Mutational analysis of a minibinder against a Bradyrhizobium PepSY domain-containing protein

The starting design is a 92-residue minibinder that lays one strand along a strand of its target, a PepSY domain-containing protein from Bradyrhizobium, and rests a helix across the adjoining sheet. Every structure and binding outcome described here is computed, and none is measured.

Target sequence: MRRELDSFRAAQVTLSRAMAIAESLHAGSTTADVSFDGAAATPVYRVKTVQEDRVWRHTIDAATGAVMESEAASPLMTLDAEDRSNLIVLKTLRHRLSDAVRVAERTTSGKAISGGLTRERGRLNFVIVVLSGADLKQVILEPPGARRR

Starting design: RRVEVRAVLRAGGVEIRREEVDGDDVPSIVITRADGVVRHLEEAAEEAEDEEEVRRYLEIFARQMLRRHPRWLSPRERRRLRRLLRRLRRRR

Folding the sequences together gives this model.
Amino acid sequence: MRRELDSFRAAQVTLSRAMAIAESLHAGSTTADVSFDGAAATPVYRVKTVQEDRVWRHTIDAATGAVMESEAASPLMTLDAEDRSNLIVLKTLRHRLSDAVRVAERTTSGKAISGGLTRERGRLNFVIVVLSGADLKQVILEPPGARRR
Amino acid sequence: RRVEVRAVLRAGGVEIRREEVDGDDVPSIVITRADGVVRHLEEAAEEAEDEEEVRRYLEIFARQMLRRHPRWLSPRERRRLRRLLRRLRRRR
Repeated sequence: MRRELDSFRAAQVTLSRAMAIAESLHAGSTTADVSFDGAAATPVYRVKTVQEDRVWRHTIDAATGAVMESEAASPLMTLDAEDRSNLIVLKTLRHRLSDAVRVAERTTSGKAISGGLTRERGRLNFVIVVLSGADLKQVILEPPGARRR
Repeated sequence: RRVEVRAVLRAGGVEIRREEVDGDDVPSIVITRADGVVRHLEEAAEEAEDEEEVRRYLEIFARQMLRRHPRWLSPRERRRLRRLLRRLRRRR
């Protein structure tokens, strides 16, 4: 735990920047999942982006922002039913995961180490884990204008 | 422009709060020290055994750590957290 946290604190690329880099690789794509991985020999961000019915996975150097690896697109249909459902809903939302990261970092005065989707009471939410000082903070954000039923 | 009102529970090494702002969405925040996260979640789950909402937030946190940060945990910590996750899902 401690070594991975120190690696994250030293990273020059933020989670938000990694998302922006990954999204730029395919016009119109949006991030569905992102995490810092400090266990690799070089610390990286692992980013999953979606566009139409395709899913991309990218590995981005946390020190330089270089795209180290991008996997070939996977069809949306190859995902399990929950993941497919979440990605379909994600595309209907007014706000992106990157917006949620910005809110979470502002609210906690910290730096986000991961972000993704979760279901809460049957509704899709963003879940952001933030490092703030010596604390981990999980922020769950309900997207503005999301369906309320 | 807004007022923050906390509904706060503290259990084990975990604090859970909700922020309310004038008519806007309210984030749910689970706070714990990064050092010893598995122990803090285990203690919180035990202290808040009958608090369904708290157990749900702890379940989500456990799931995020396992899914997105498994390498931050030792193999023993991962096993403990998986056990905790099964317990949280089973009961309520």

In the binder's third strand, S28, V30 and T32 form backbone hydrogen bonds with target I140, Q138 and L136, and A34 in the next loop extends the pairing to target A134. The binder's second helix sets Y57, I60, F61 and M65 against the same target strand, while its R68 forms a salt bridge with target D33. Beyond the helix, binder W72 lies against the target's N-terminal residues.

The first variant changes I to K at position 31 and F to R at position 61, and scores far below the starting design. Originally, I31 lies against target D135 and K137, and F61 against target L136 and Q138. The variant cannot be placed reliably on the target. Putting charges at two nonpolar contact positions is a plausible cause, though their effects cannot be separated.

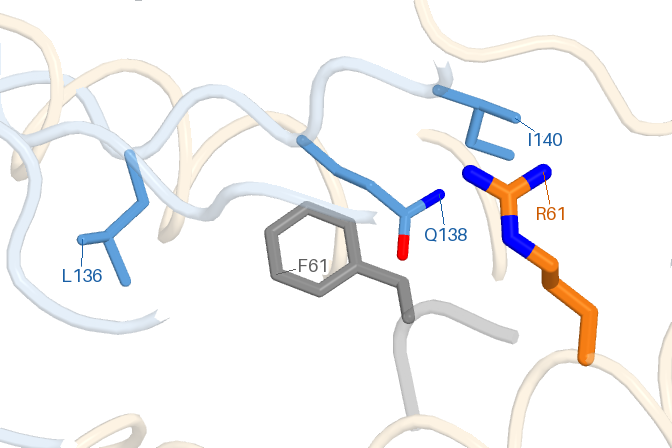
F to R at position 61, overlaid on the earlier pose, with the old side chain gray, the new one orange and target L136, Q138 and I140 blue. Here and below, any dashes link polar atoms that lie close in one sampled model; some don't hold up in repeat predictions, and the text doesn't count them.

With A to G at position 34 and R to M at position 56, predicted affinity falls sharply. M56 still touches target E120, but G34 keeps neither alanine's packing against target L5 and L136 nor its backbone bond to A134. Glycine's flexibility and missing methyl group may loosen this end of the strand pairing.

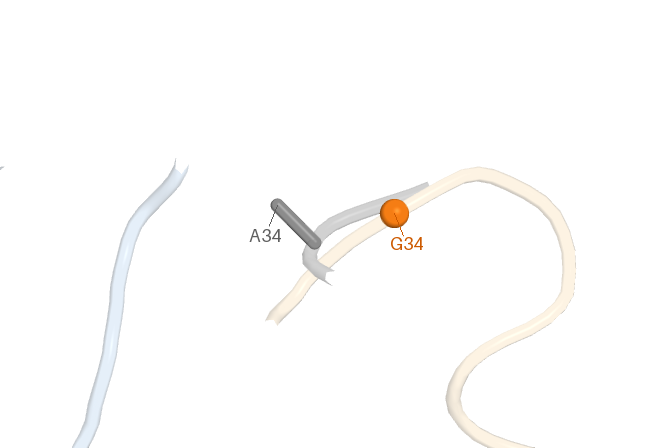
A to G at position 34, with the old binder overlaid on the new pose.

Changing S to D at position 28 and R to H at position 56 is predicted to strengthen binding. D28 keeps the backbone bond to target I140. H56 stays against target E120 without placing arginine's positive charge beside target R121. Relief of that repulsion may help, although M56 also removed the charge in a variant that fared badly, and D28 could contribute. Both mutations are carried forward in the working design, the best so far.

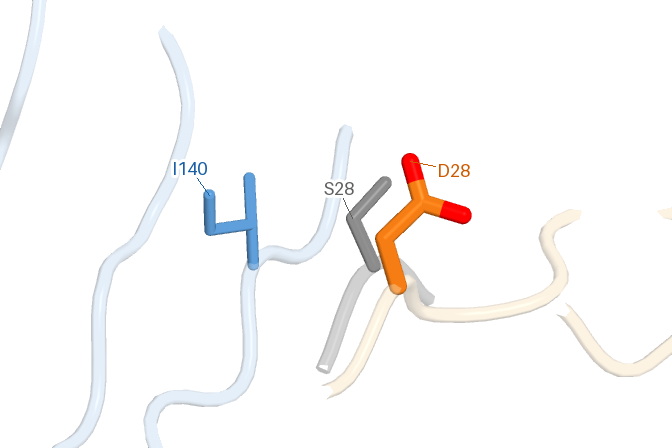
S to D at position 28, beside target I140.

The next variant, T to S at position 32 and A to E at position 34, ranks far lower than the working design and is discarded. Both positions keep their backbone bonds, and E34 even gains a salt bridge with target R9, though it loses alanine's contact with target L136. G34 also lost that contact, but the contacts do not clearly explain so large a drop.

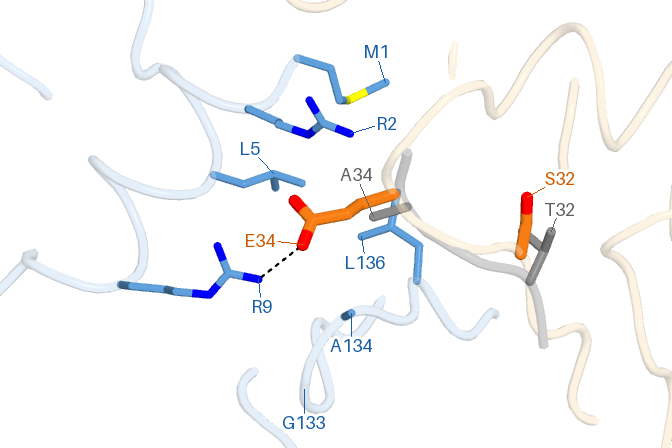
A to E at position 34 and T to S at position 32, with target L5, R9, A134 and L136.

With D to E at position 28 and V to I at position 30, the modelled interface deteriorates. The strand pairing survives, and the larger I30 now touches target Q138. However, binder Y57 loses its hydrogen bond to that glutamine and binder F61 loses contact with target L136, suggesting that extra bulk on the strand disturbs the neighbouring helix.

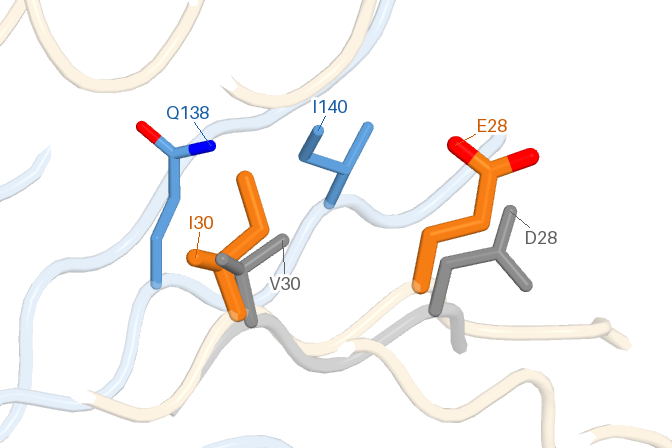
V to I at position 30 and D to E at position 28, with target Q138 and I140.

Mutating I to W at position 60 and F to Y at position 61 is predicted to weaken binding greatly. The original pair covers target E120, L136, Q138 and I140, whereas the variant has no dependable binding geometry. The centre of the interface may lack room for an indole ring, an added hydroxyl, or both.

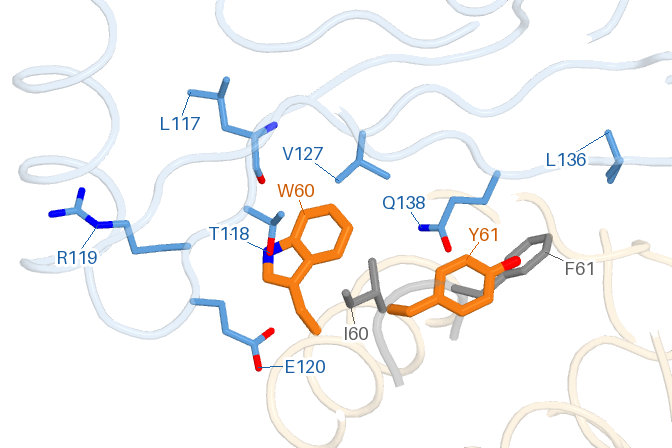
I to W at position 60 and F to Y at position 61, with target E120, V127, L136 and Q138.

A variant with R to Q at position 33 and F to Q at position 61 scores far below the working design. Q61 hydrogen-bonds to target Q138 but gives up the phenyl ring's contact with L136, while binder position 33, previously peripheral, meets target V139. The binder shifts, and its D28 and V30 lose their backbone bonds. The new contacts appear to be a poor exchange for intact strand pairing.

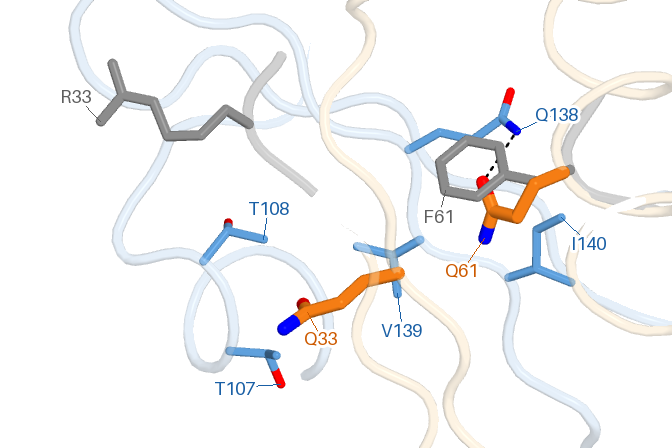
F to Q at position 61 and R to Q at position 33, with the old binder overlaid on the new pose near target Q138, V139 and I140.

Combining F to N at position 61 with R to Y at position 71 lowers predicted affinity steeply. With no reliable placement, the new contacts are unknown. Small, polar asparagine is unlikely to replace a phenyl ring against target L136, though losing binder R71, which lay against target A39, may also matter.

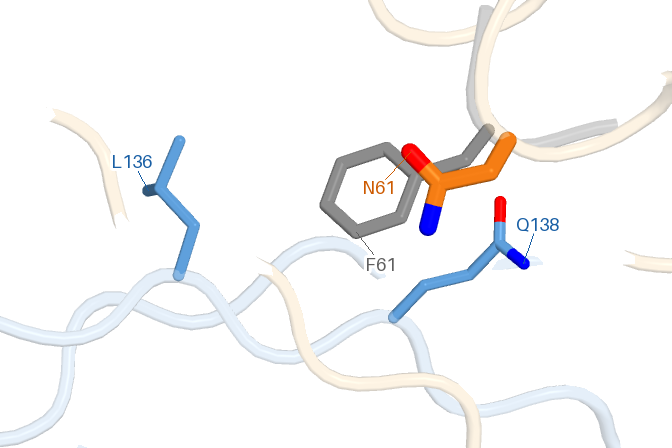
F to N at position 61, overlaid on the earlier pose, with target L136 and Q138.

After Y to R at position 57 and L to N at position 73, the design ranks much lower. R57 keeps tyrosine's contact with target I140 and adds salt bridges to E120 and E142. N73 hydrogen-bonds to target R2, where leucine only grazed target M1. Elsewhere, binder A34 and H69 lose packing against target L136 and S114, respectively. These changes do not readily explain the size of the fall, but they show that added salt bridges need not improve a prediction.

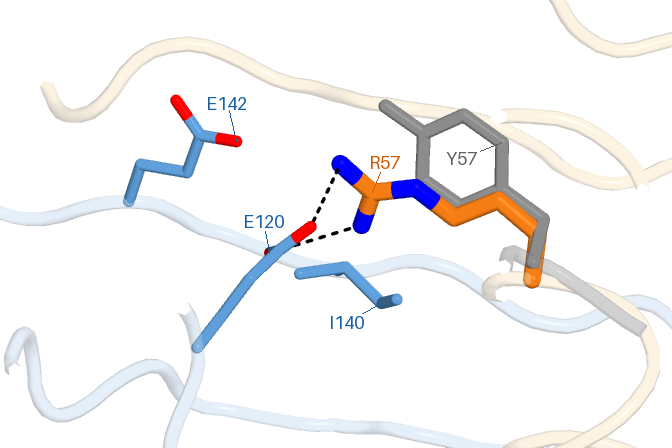
Y to R at position 57, with target E120, I140 and E142.

With P to V at position 27 and W to M at position 72, predicted affinity rises. V27 touches target V139 and L141 as proline did, and valine generally suits a strand better. M72 retains tryptophan's packing against target E4, L5 and I113 and makes a backbone bond to target M1, present at the start but absent from the working design. Either a more regular strand or a more adaptable loop side chain could be responsible. Both mutations join the working design.

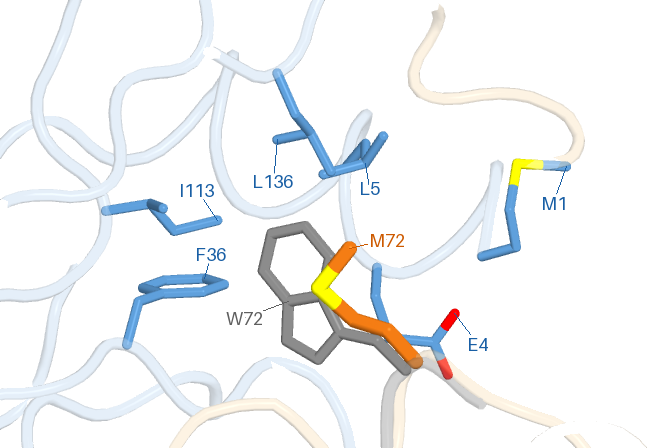
W to M at position 72, with target M1, E4, L5 and I113.

Changing V to S at position 26 and T to A at position 32 leaves the ranking about the same, and neither mutation is kept. Position 26 makes only glancing contact in either form. A32 preserves the bond to target L136, which runs through the backbone and so apparently does not need threonine.

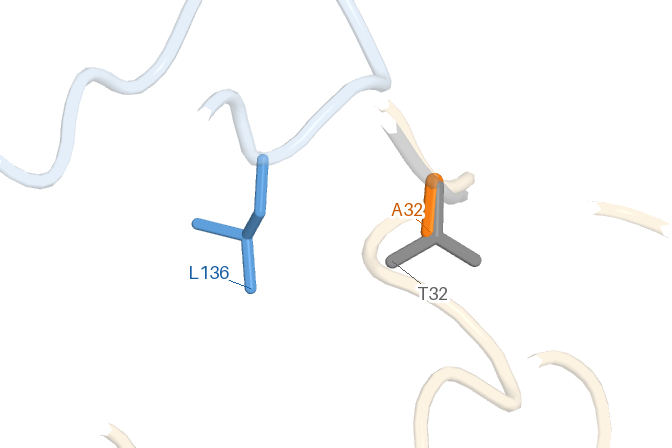
T to A at position 32, beside target L136.

The variant with I to V at position 29 and R to S at position 71 scores roughly level with the working design, which is retained. The shorter V29 still reaches target V139. S71 trades a salt bridge with target D37 for a hydrogen bond to target E4 and removes a positive charge near target R46, so gains and losses may cancel.

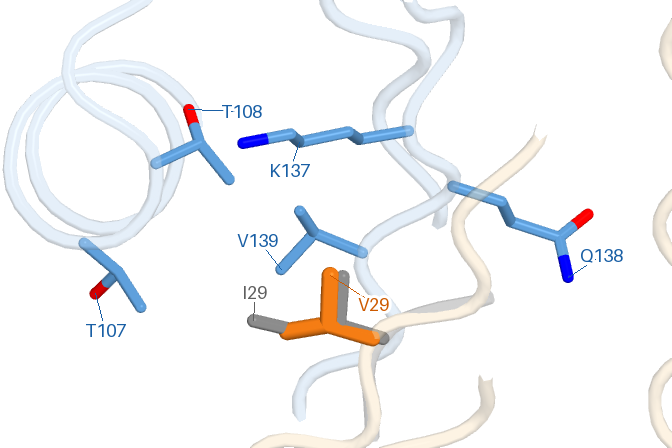
I to V at position 29, with target T107, T108 and V139.

Mutating R to D at position 33 and R to N at position 68 is predicted to weaken binding. N68 touches target S35 and S114 but loses arginine's salt bridge to target D33 and its reach across G115 and G116. The binder's new aspartate also sits near the like charge of target D135. Both electrostatic changes could contribute.

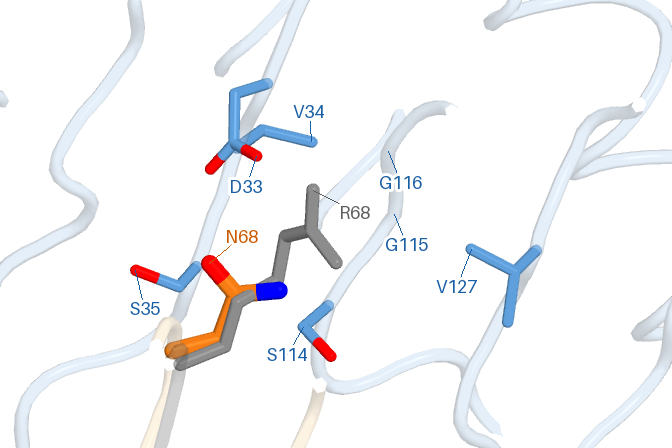
R to N at position 68, with target D33, S35 and S114.

With R to D at position 1 and E to Y at position 52, predicted affinity is essentially unchanged, and the pair is not adopted. D1 removes a positive charge near target R106 but scarcely contacts it, and position 52 has no persistent target contact before or after. Both seem too peripheral to matter much.

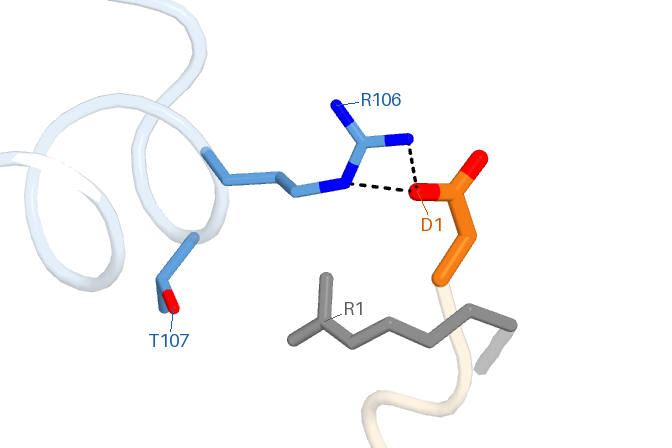
R to D at position 1, with target R106 and T107.

A variant carrying R to W at position 33 and R to H at position 68 ranks lower. W33 remains at the fringe of the interface. H68 hydrogen-bonds to target D33 and S114 but, like N68, lacks the salt bridge and the contacts with target G115 and G116. Binder H56 also loses a hydrogen bond to target E120. A long, positive side chain seems preferable at position 68, although both variants testing it also alter position 33.

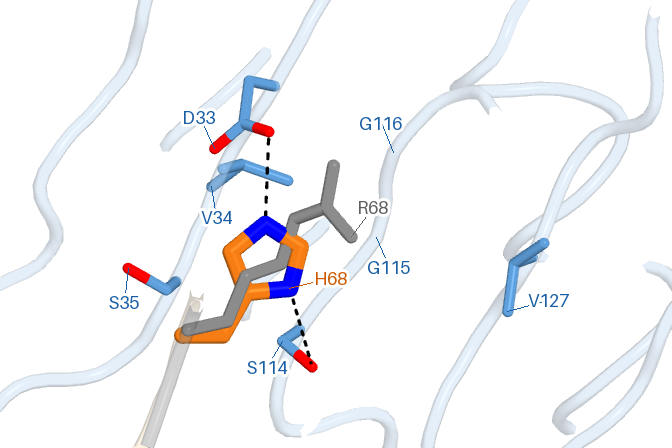
R to H at position 68, with target D33, S35 and S114.

With F to Y at position 61 and Q to K at position 64, the modelled interface deteriorates severely. Y61 hydrogen-bonds to the backbone of target L136 instead of packing against that residue, while K64 keeps contact with target V127 and adds V129. The binder shifts, and its R67 loses a salt bridge with target D33. Accommodating the hydroxyl may drive the shift, but a lysine charge beside two valines could also be costly.

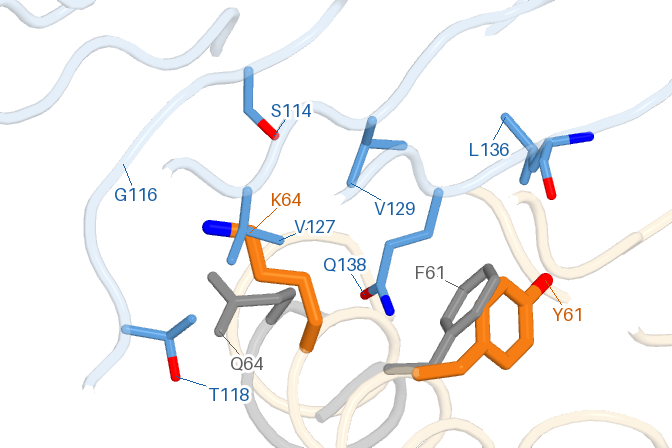
Q to K at position 64 and F to Y at position 61, with target V127, V129, L136 and Q138.

The best design overall carries P to V at position 27, S to D at position 28, R to H at position 56 and W to M at position 72. It ranks above the starting design, and its interface is predicted with confidence.

Final design: RRVEVRAVLRAGGVEIRREEVDGDDVVDIVITRADGVVRHLEEAAEEAEDEEEVRHYLEIFARQMLRRHPRMLSPRERRRLRRLLRRLRRRR

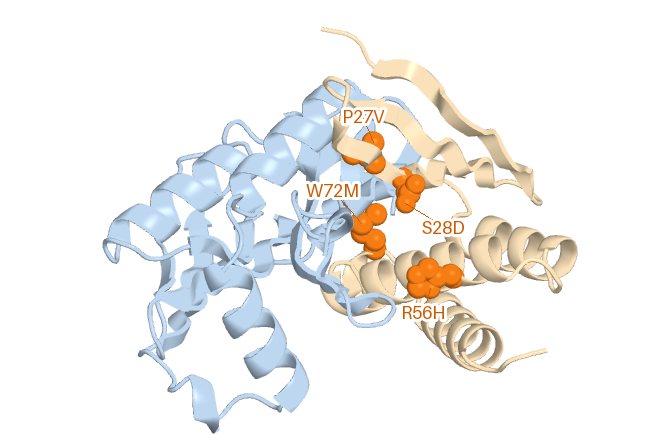
The final complex, with the target pale blue, the binder pale orange and side chains that differ from the start as orange spheres.

The predictions favor a binder that pairs its backbone at positions 28, 30, 32 and 34 with target residues 134 to 140, supported by aliphatic side chains at 27, 29 and 31. Alanine is the preferred residue among those tried at 34. On the binder's helix, they favor I60 and F61 over the target's L136, Q138 and I140 surface. Every variant replacing F61 ranks far lower, although each includes a second mutation. Around this core, the preferred binder has histidine at 56 beside target E120, arginine at 68 reaching target D33, and a flexible, nonpolar methionine at 72 against target L5 and I113.

The changes to avoid, as far as paired mutations can show, are polar or charged groups at binder position 61, extra bulk at 30 or 60, glycine or glutamate at 34, and shorter, neutral residues at 68. New salt bridges and hydrogen bonds are not expected to make up for disturbed nonpolar packing or broken strand pairing.